Student: The target is the clostridial RNA polymerase sigma factor SigM: MKEIEKLYDLYSKDVYRFIYSLSFDEEIAKDIMQITFLECIKSIKNFKGNCSEKTWLLAIAKNQYYTYLKKHPKTQSIYESNLEQVEDFNQNNLEEYNEVLKAIHSLKEPQRQIMILRLINDFTFKEIGEILGKSENYCRVNFFREKKKLVKQFNE

The starting design is a 64-residue minibinder: MSFYDIYFLVPEALEAAKRGGGSGEARRRALRAFLQLLRAAFREWLRSDDDDDEDEDRDRRRRR

Folding the sequences together gives this model.
């Protein structure tokens, strides 16, 4: 009980930010963060210490978010829908300023998750592998492959 | 301000811009400014070699 309170105090903001970076939705991020810590209560005795508590919690959060998406498949494009709802924010403005959000959120999984964890959340490739259930090398190779594509697309 | 900080603030600016009203133009201008900052930060990241750093060094900076 007090161990979970310490984990919440240490990491709840990180869990929230991670799901927010994936969902672009404050209410989804809040709900999944809460569910993550409920699952943490159930499974903390099974935690073997083979990774950090932070990456363990983020792995739970990832699983809960993708379970949510299986039940609500239409939510994966929320960022574009929200931008289009802004009065007088026409398509020319959206395309010019939205190109970054579109580039990141149009990636297929798991490339999108890798990109978000590295670029937005600043994890090491080892940590990303722990969160996603992939090897460190898999994450590294896929990240740089996607970064090279983005460099070409944006004519650096 | 980091790419993360700008990225995280865009949804707040978006919700504010959607409300409209007397100050709606100012809020929409603010949203455009955040999106421009996001684009600039992203292009800086594309030019950088920060991701070429070994993760061992990244871990040391974060933990120490």
């Amino acid at each position: 009980m007090k161990e979970i309170e310490k984990l919440y105090d240490l990491y709840s903001k990180d869990v929230y930010r991670f799901i927010y970076s994936l969902s672009f939705d404050e209410e989804i991020a809040k709900d999944i963060m809460q569910i993550t810590f409920l699952e943490c209560i159930k499974s903390i005795k099974n935690f073997k210490g083979n990774c950090s508590e932070k990456t363990w919690l983020l792995a739970i959060a990832k699983n809960q978010y993708y379970t949510y998406l299986k039940k609500h498949p239409k939510t994966q494009s929320i960022y574009e829908s929200n931008l289009e709802q802004v009065e007088d924010f026409n398509q020319n403005n959206l395309e010019e300023y939205n190109e970054v959000l579109k580039a990141i959120h149009s990636l297929k999984e798991p490339q999108r998750q890798i990109m978000i964890l590295r670029l937005i959340n600043d994890f090491t490739f080892k940590e990303i592998g722990e969160i996603l259930g992939k090897s460190e090398n898999y994450c590294r190779v896929n990240f740089f492959r996607e970064k090279k594509k983005l460099v070409k697309q944006f004519n650096e | 301000m980091s790419f993360y900080d700008i990225y995280f603030l865009v949804p707040e600016a978006l919700e504010a811009a959607k409300r409209g009203g007397g100050s709606g133009e100012a809020r929409r201008r603010a949203l455009r400014a955040f999106l421009q900052l996001l684009r600039a930060a992203f292009r800086e990241w594309l030019r950088s070699d920060d991701d070429d750093d070994e993760d061992e060094d990244r871990d040391r900076r974060r933990r120490r």

How does it sit on the target?

Tutor: It uses three helices. On the first, Tyr7 and Phe8 lie against a patch that includes target Tyr20, Ser21 and Ile120. The second sets Leu38, Phe42, Trp45 and Leu46 along a largely hydrophobic surface. The third is highly charged and forms salt bridges, including with target Arg118. All structures and binding effects here are computed, and none has been tested by experiment.

Student: What does p.Tyr7Phe do in the binder?

Tutor: Predicted binding is essentially unchanged, so the starting design stays. Removing the hydroxyl costs hydrogen bonds to target His105 and the Ser21 backbone. The ring leaves target Leu101, keeps Ser21 and Ile120, and gains Tyr20 and Phe24, which suggests that ring contacts can make up for the loss.

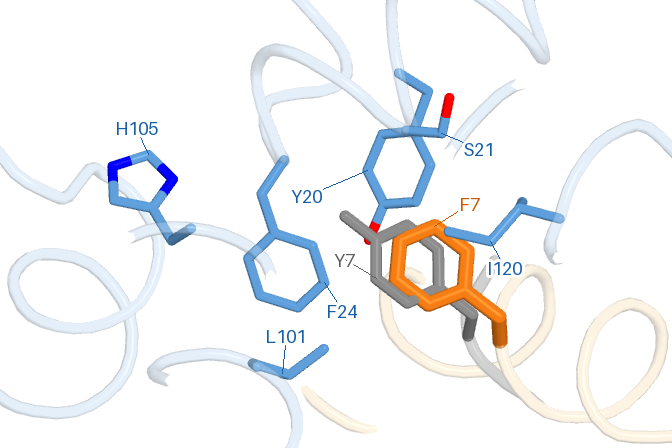
Binder p.Tyr7Phe is shown near target Ser21, His105 and Ile120, with the old side chain gray, the new one orange and target residues blue. Here and below, any dashes link polar atoms that lie close in one sampled model; a bond that most other predictions lack is treated as absent in the text.

Student: How about p.Tyr7Leu, p.Gln36Asn and p.Phe42Glu together?

Tutor: This variant ranks lower than the start. It cannot be placed reliably, so its contacts are unknown. Originally, binder Gln36 hydrogen-bonds to target Tyr97, and binder Phe42 nestles among target Val100, Leu119 and Phe154. Burying a carboxylate there is probably costly, but the three effects cannot be separated.

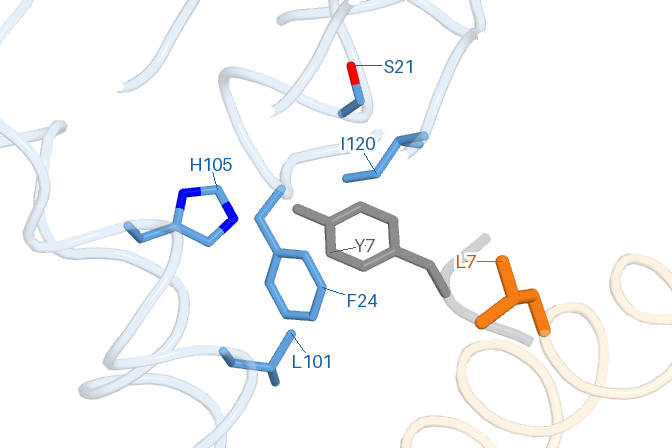
Binder p.Tyr7Leu is overlaid on the earlier design's pose, near target Ser21, Leu101 and Ile120.

Student: And p.Phe8Trp, on the first helix?

Tutor: Predicted binding is improved, making this the best design so far. Tryptophan keeps the contacts with target Arg17 and Tyr20, extends to Ser21 and Ile120, and hydrogen-bonds to the Ile120 backbone. Its larger ring and NH donor plausibly outweigh binder Tyr7 losing its hold on target Ser21.

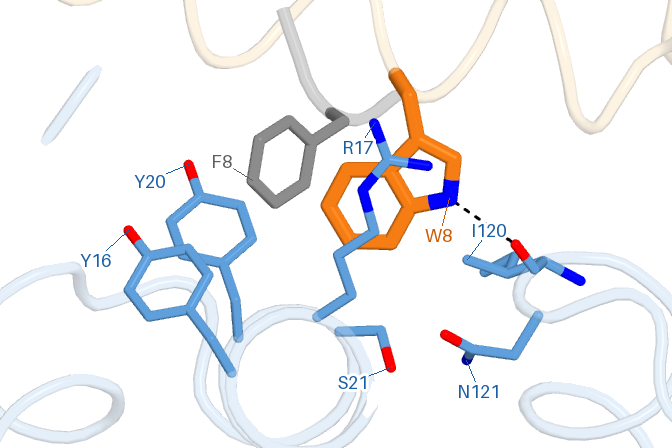
Binder p.Phe8Trp appears with target Arg17, Tyr20, Ser21 and Ile120.

Student: Keeping Trp8, what happens with p.Pro11Val, p.Leu14Phe and p.Arg27Lys?

Tutor: The variant scores above the best design so far, and all three replacements carry forward. Binder Leu14 meets target Phe24, Asn82 and Leu83; phenylalanine trades Leu83 for Gln85, Val86 and Phe89. Binder Val11 touches target Tyr20 just as proline does, and position 27 has no steady contact either way. Broader coverage or removing a proline from the first helix could help, but neither is tested alone.

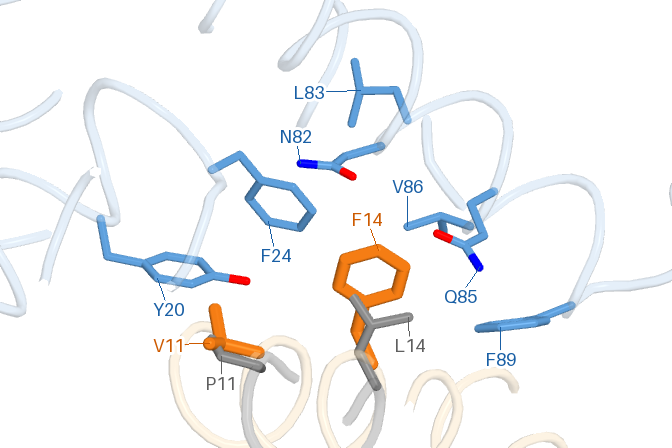
Binder p.Leu14Phe and p.Pro11Val are shown with target Tyr20, Phe24, Val86 and Phe89.

Student: What about adding p.Arg32Asn and p.Arg58His?

Tutor: Predicted affinity is lower, so neither is kept. On the second helix, Asn32 only grazes target Asn90, against which arginine rests. On the third, His58 loses a salt bridge to target Asp122, though it also avoids the like charge of target Arg118. Either lost contact might be responsible.

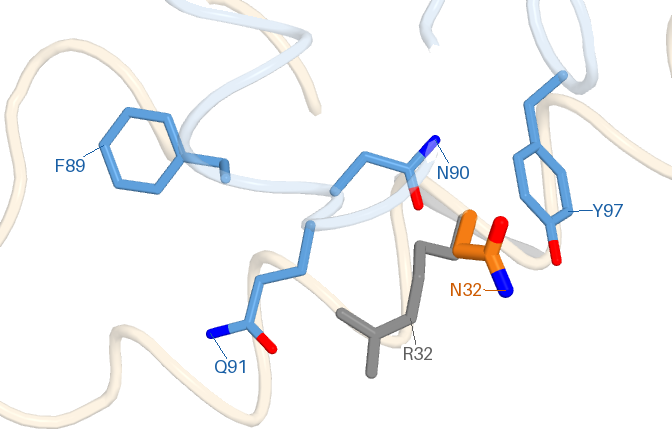
Binder p.Arg32Asn is drawn beside target Phe89, Asn90 and Tyr97.

Student: How does p.Asp52Trp fare?

Tutor: It ranks about level with the best design so far and is not adopted. The aspartate, on the third helix, hardly reaches target Phe144, while tryptophan lies against both Phe144 and Arg140. Extra contact does not guarantee a predicted gain.

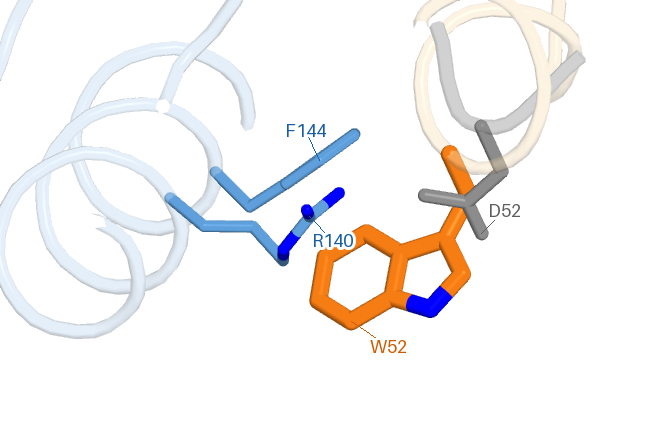
Binder p.Asp52Trp appears with target Arg140 and Phe144.

Student: And p.Arg32Leu with p.Arg58Trp and p.Arg62Lys?

Tutor: That combination is predicted to weaken binding and is dropped. Binder Leu32 exchanges target Asn90 for Asn93, Leu94 and Tyr97. Binder Trp58 and Lys62 find no lasting partners, so the salt bridges to target Asp122 and Glu127 disappear. The new hydrophobic contacts apparently do not repay the losses.

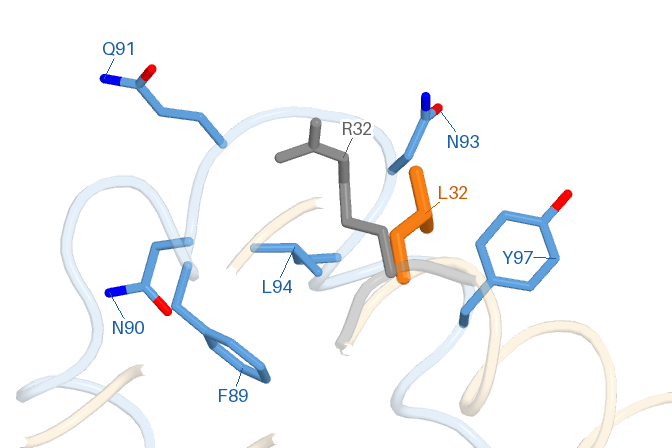
Binder p.Arg32Leu is shown among target Asn90, Asn93, Leu94 and Tyr97.

Student: What does p.Arg32Ser do alone?

Tutor: Predicted binding is reduced, so binder Arg32 stays. Serine hydrogen-bonds to target Asn93 but gives up Asn90. Arginine's long reach and polar tip may suit this spot, which would fit the asparagine and leucine variants too.

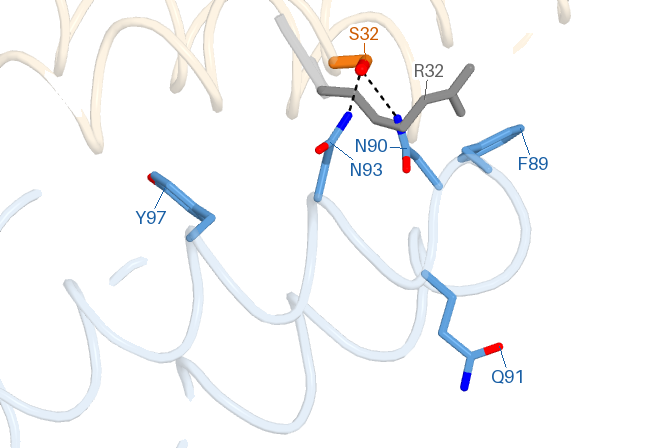
Binder p.Arg32Ser is drawn with target Asn90 and Asn93.

Student: What about p.Glu15Phe, on the first helix?

Tutor: It scores below the best design so far. Both side chains touch target Tyr20 and Glu26. Phenylalanine removes the like-charge pairing with Glu26, but also the hydrogen bond to Tyr20. That bond may be worth more than the repulsion costs.

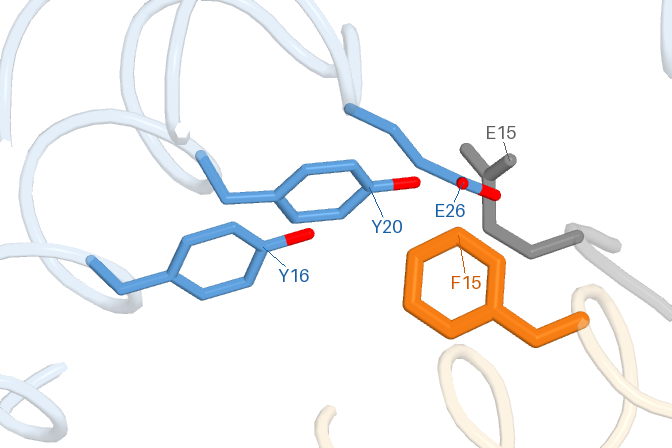
Binder p.Glu15Phe appears beside target Tyr16, Tyr20 and Glu26.

Student: How do p.Arg28Leu, p.Leu38Trp and p.Asp55Ser fare together?

Tutor: They lower predicted affinity and are left behind. Binder position 28 still touches target Phe89. Binder Leu38 sits against target Val100 and Leu101, whereas tryptophan meets Glu96, Tyr97 and Val100, and the binder shifts on the target. Its Ser55 loses the salt bridge to target Arg118 and the contact with Thr124. Excess bulk, the missing charge or both could be the cause.

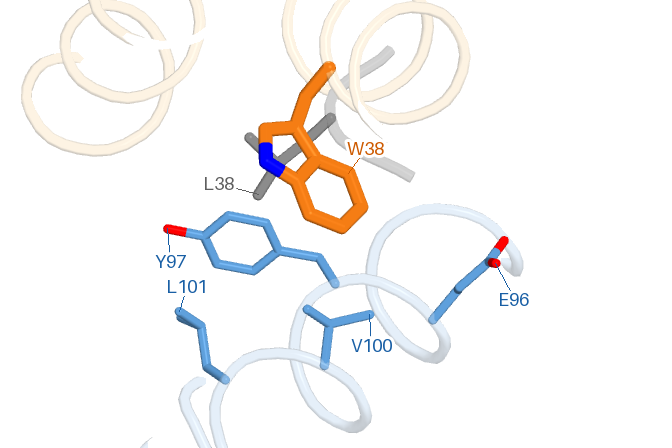
Binder p.Leu38Trp is shown with target Glu96, Tyr97, Val100 and Leu101.

Student: What happens with p.Tyr7Leu by itself?

Tutor: Predicted binding is greatly reduced. In the best design so far, binder Tyr7 rests against target Leu101 and Ile120; leucine merely brushes Ile120. Binder Phe3, Trp8 and Phe14 lose contacts too. Since phenylalanine is tolerated in the starting design, an aromatic ring here probably helps seat the whole first helix.

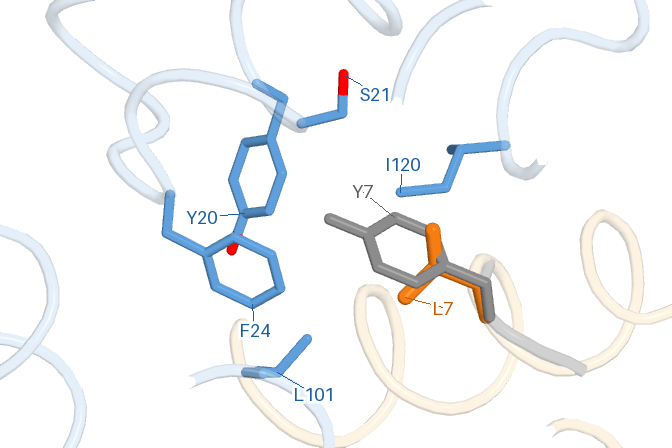
Binder p.Tyr7Leu is drawn near target Phe24, Leu101 and Ile120.

Student: And p.Phe14Tyr, p.Arg43Asn and p.Trp45Ser?

Tutor: This variant ranks far lower. Binder Tyr14 retains only target Phe24. Binder Asn43 loses a salt bridge to target Glu156 and a hydrogen bond to the Phe154 backbone. Binder Ser45 keeps its backbone hydrogen bond to target Lys147, but loses tryptophan's packing against Met115, Leu119, Phe143 and Lys147. Uncovering that patch looks costly, although any of the three could contribute.

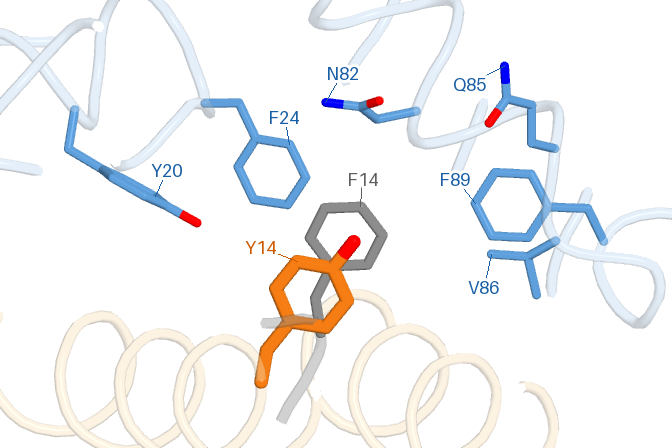
Binder p.Phe14Tyr appears with target Phe24, Asn82, Val86 and Phe89.

Student: What comes of p.Tyr7Leu with p.Trp8Glu and p.Leu31Gln?

Tutor: Predicted affinity is much lower, and no dependable binding arrangement emerges. Leucine at binder position 7 is already damaging alone. The variant also removes the Trp8 ring from target Tyr20 and Ile120, and puts a polar side chain where binder Leu31 meets target Phe89. How much those add is unclear.

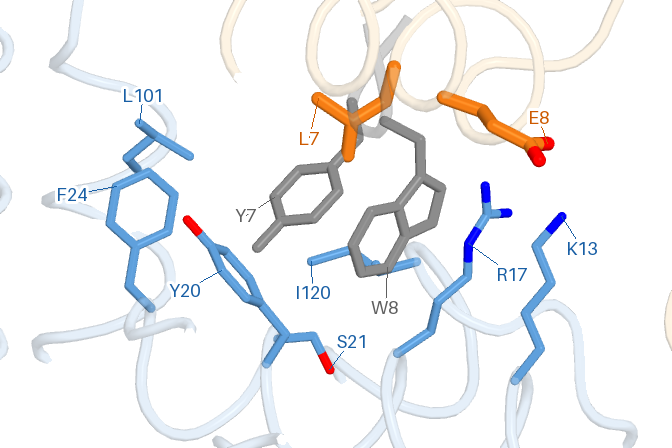
Binder p.Trp8Glu and p.Tyr7Leu are overlaid on the earlier design's pose, near target Arg17, Tyr20 and Ile120.

Student: How about p.Tyr7Ala with p.Phe42Met?

Tutor: The pair scores far below the best design so far, and its placement is too uncertain to read contacts. Alanine is unlikely to reach target Leu101 and Ile120 as tyrosine does. Flexible methionine may also fit less well than the Phe42 ring among target Val100, Ile104, Leu119, Leu150 and Phe154, but its effect is not isolated.

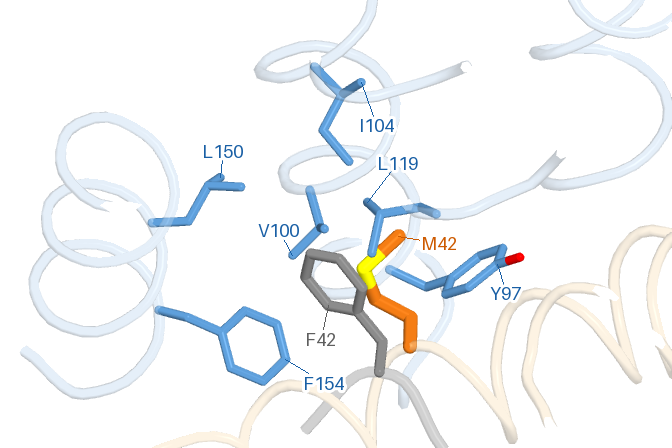
Binder p.Phe42Met is shown with target Val100, Ile104, Leu119 and Phe154.

Student: What do p.Glu15Met, p.Ala17Ile and p.Leu46Ser do?

Tutor: Together they are predicted to weaken binding, so none is kept. Binder Met15 stays against target Tyr20 and Glu26 without the hydrogen bond, as phenylalanine does. Binder Ile17 loses alanine's contact with target Phe89. Binder Ser46 gives up most of leucine's contact with target Leu150, Val151 and Phe154, a nonpolar patch that probably suits a small polar residue poorly.

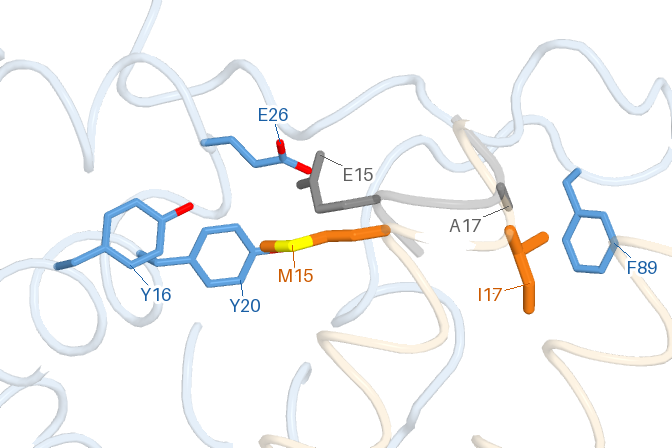
Binder p.Glu15Met and p.Ala17Ile appear with target Tyr20, Glu26 and Phe89.

Student: And p.Phe3Ile with p.Tyr4Ser, at the start of the first helix?

Tutor: Predicted affinity is higher, and both join the best design so far. Binder Ile3 keeps target Leu119 but releases Val100. Binder Ser4 gives up tyrosine's hydrogen bond to target Arg17 and contact with Asn121, stays against Ile120 and hydrogen-bonds to its backbone. Binder Leu35, Phe42 and Trp45 gain contacts with target Leu94, Leu101 and Leu150, respectively. The smaller pair may let the second helix settle better, though neither replacement can take sole credit.

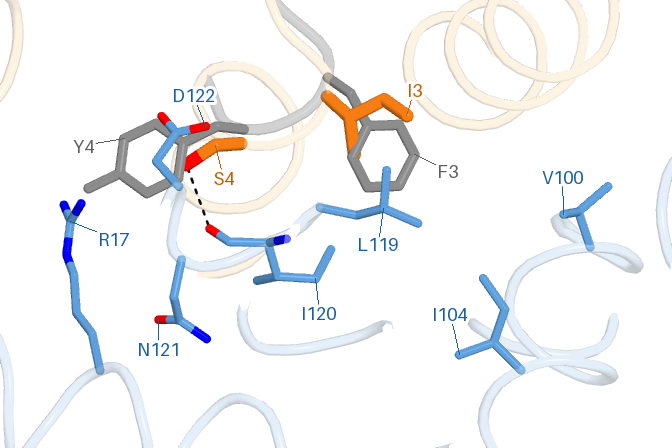
Binder p.Tyr4Ser and p.Phe3Ile are drawn with target Arg17, Val100, Leu119 and Ile120.

Student: Which design is best overall?

Tutor: The one carrying p.Phe3Ile, p.Tyr4Ser, p.Phe8Trp, p.Pro11Val, p.Leu14Phe and p.Arg27Lys. It ranks far higher than the start, and its interface is predicted with confidence. Its sequence is: MSISDIYWLVVEAFEAAKRGGGSGEAKRRALRAFLQLLRAAFREWLRSDDDDDEDEDRDRRRRR

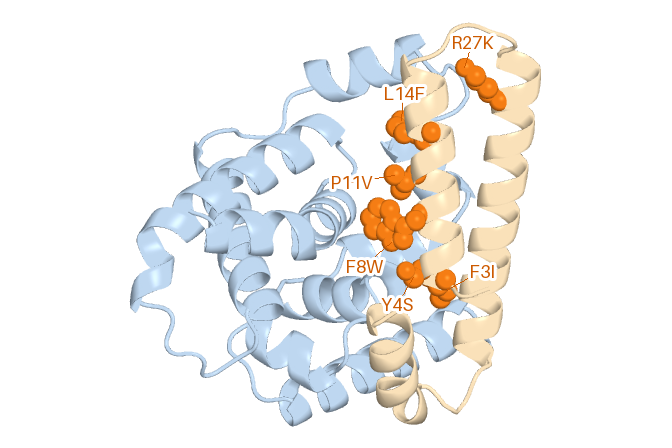
The whole final complex shows the target in pale blue, the binder in pale orange and the side chains that differ from the start as orange spheres.

Student: So what does this target want from a binder?

Tutor: On the first helix, the predictions favor an aromatic ring at position 7 and tryptophan at 8, covering the region around target Tyr20, Ser21 and Ile120. They also favor binder Glu15, which hydrogen-bonds to target Tyr20, and binder Arg32 over serine. Single replacements support each of these.

Grouped replacements give less certain support for smaller side chains at binder positions 3 and 4, valine at 11, and phenylalanine at 14 against target Phe24 and Phe89. They also favor keeping hydrophobic Phe42, Trp45 and Leu46 on the second helix, and the salt bridges of binder Arg43 and Asp55.

The predictions argue most clearly against losing the ring at binder position 7. More tentatively, they disfavor extra bulk at 38, stripping the third helix of its salt bridges, and putting small polar or charged residues at 42, 45 or 46.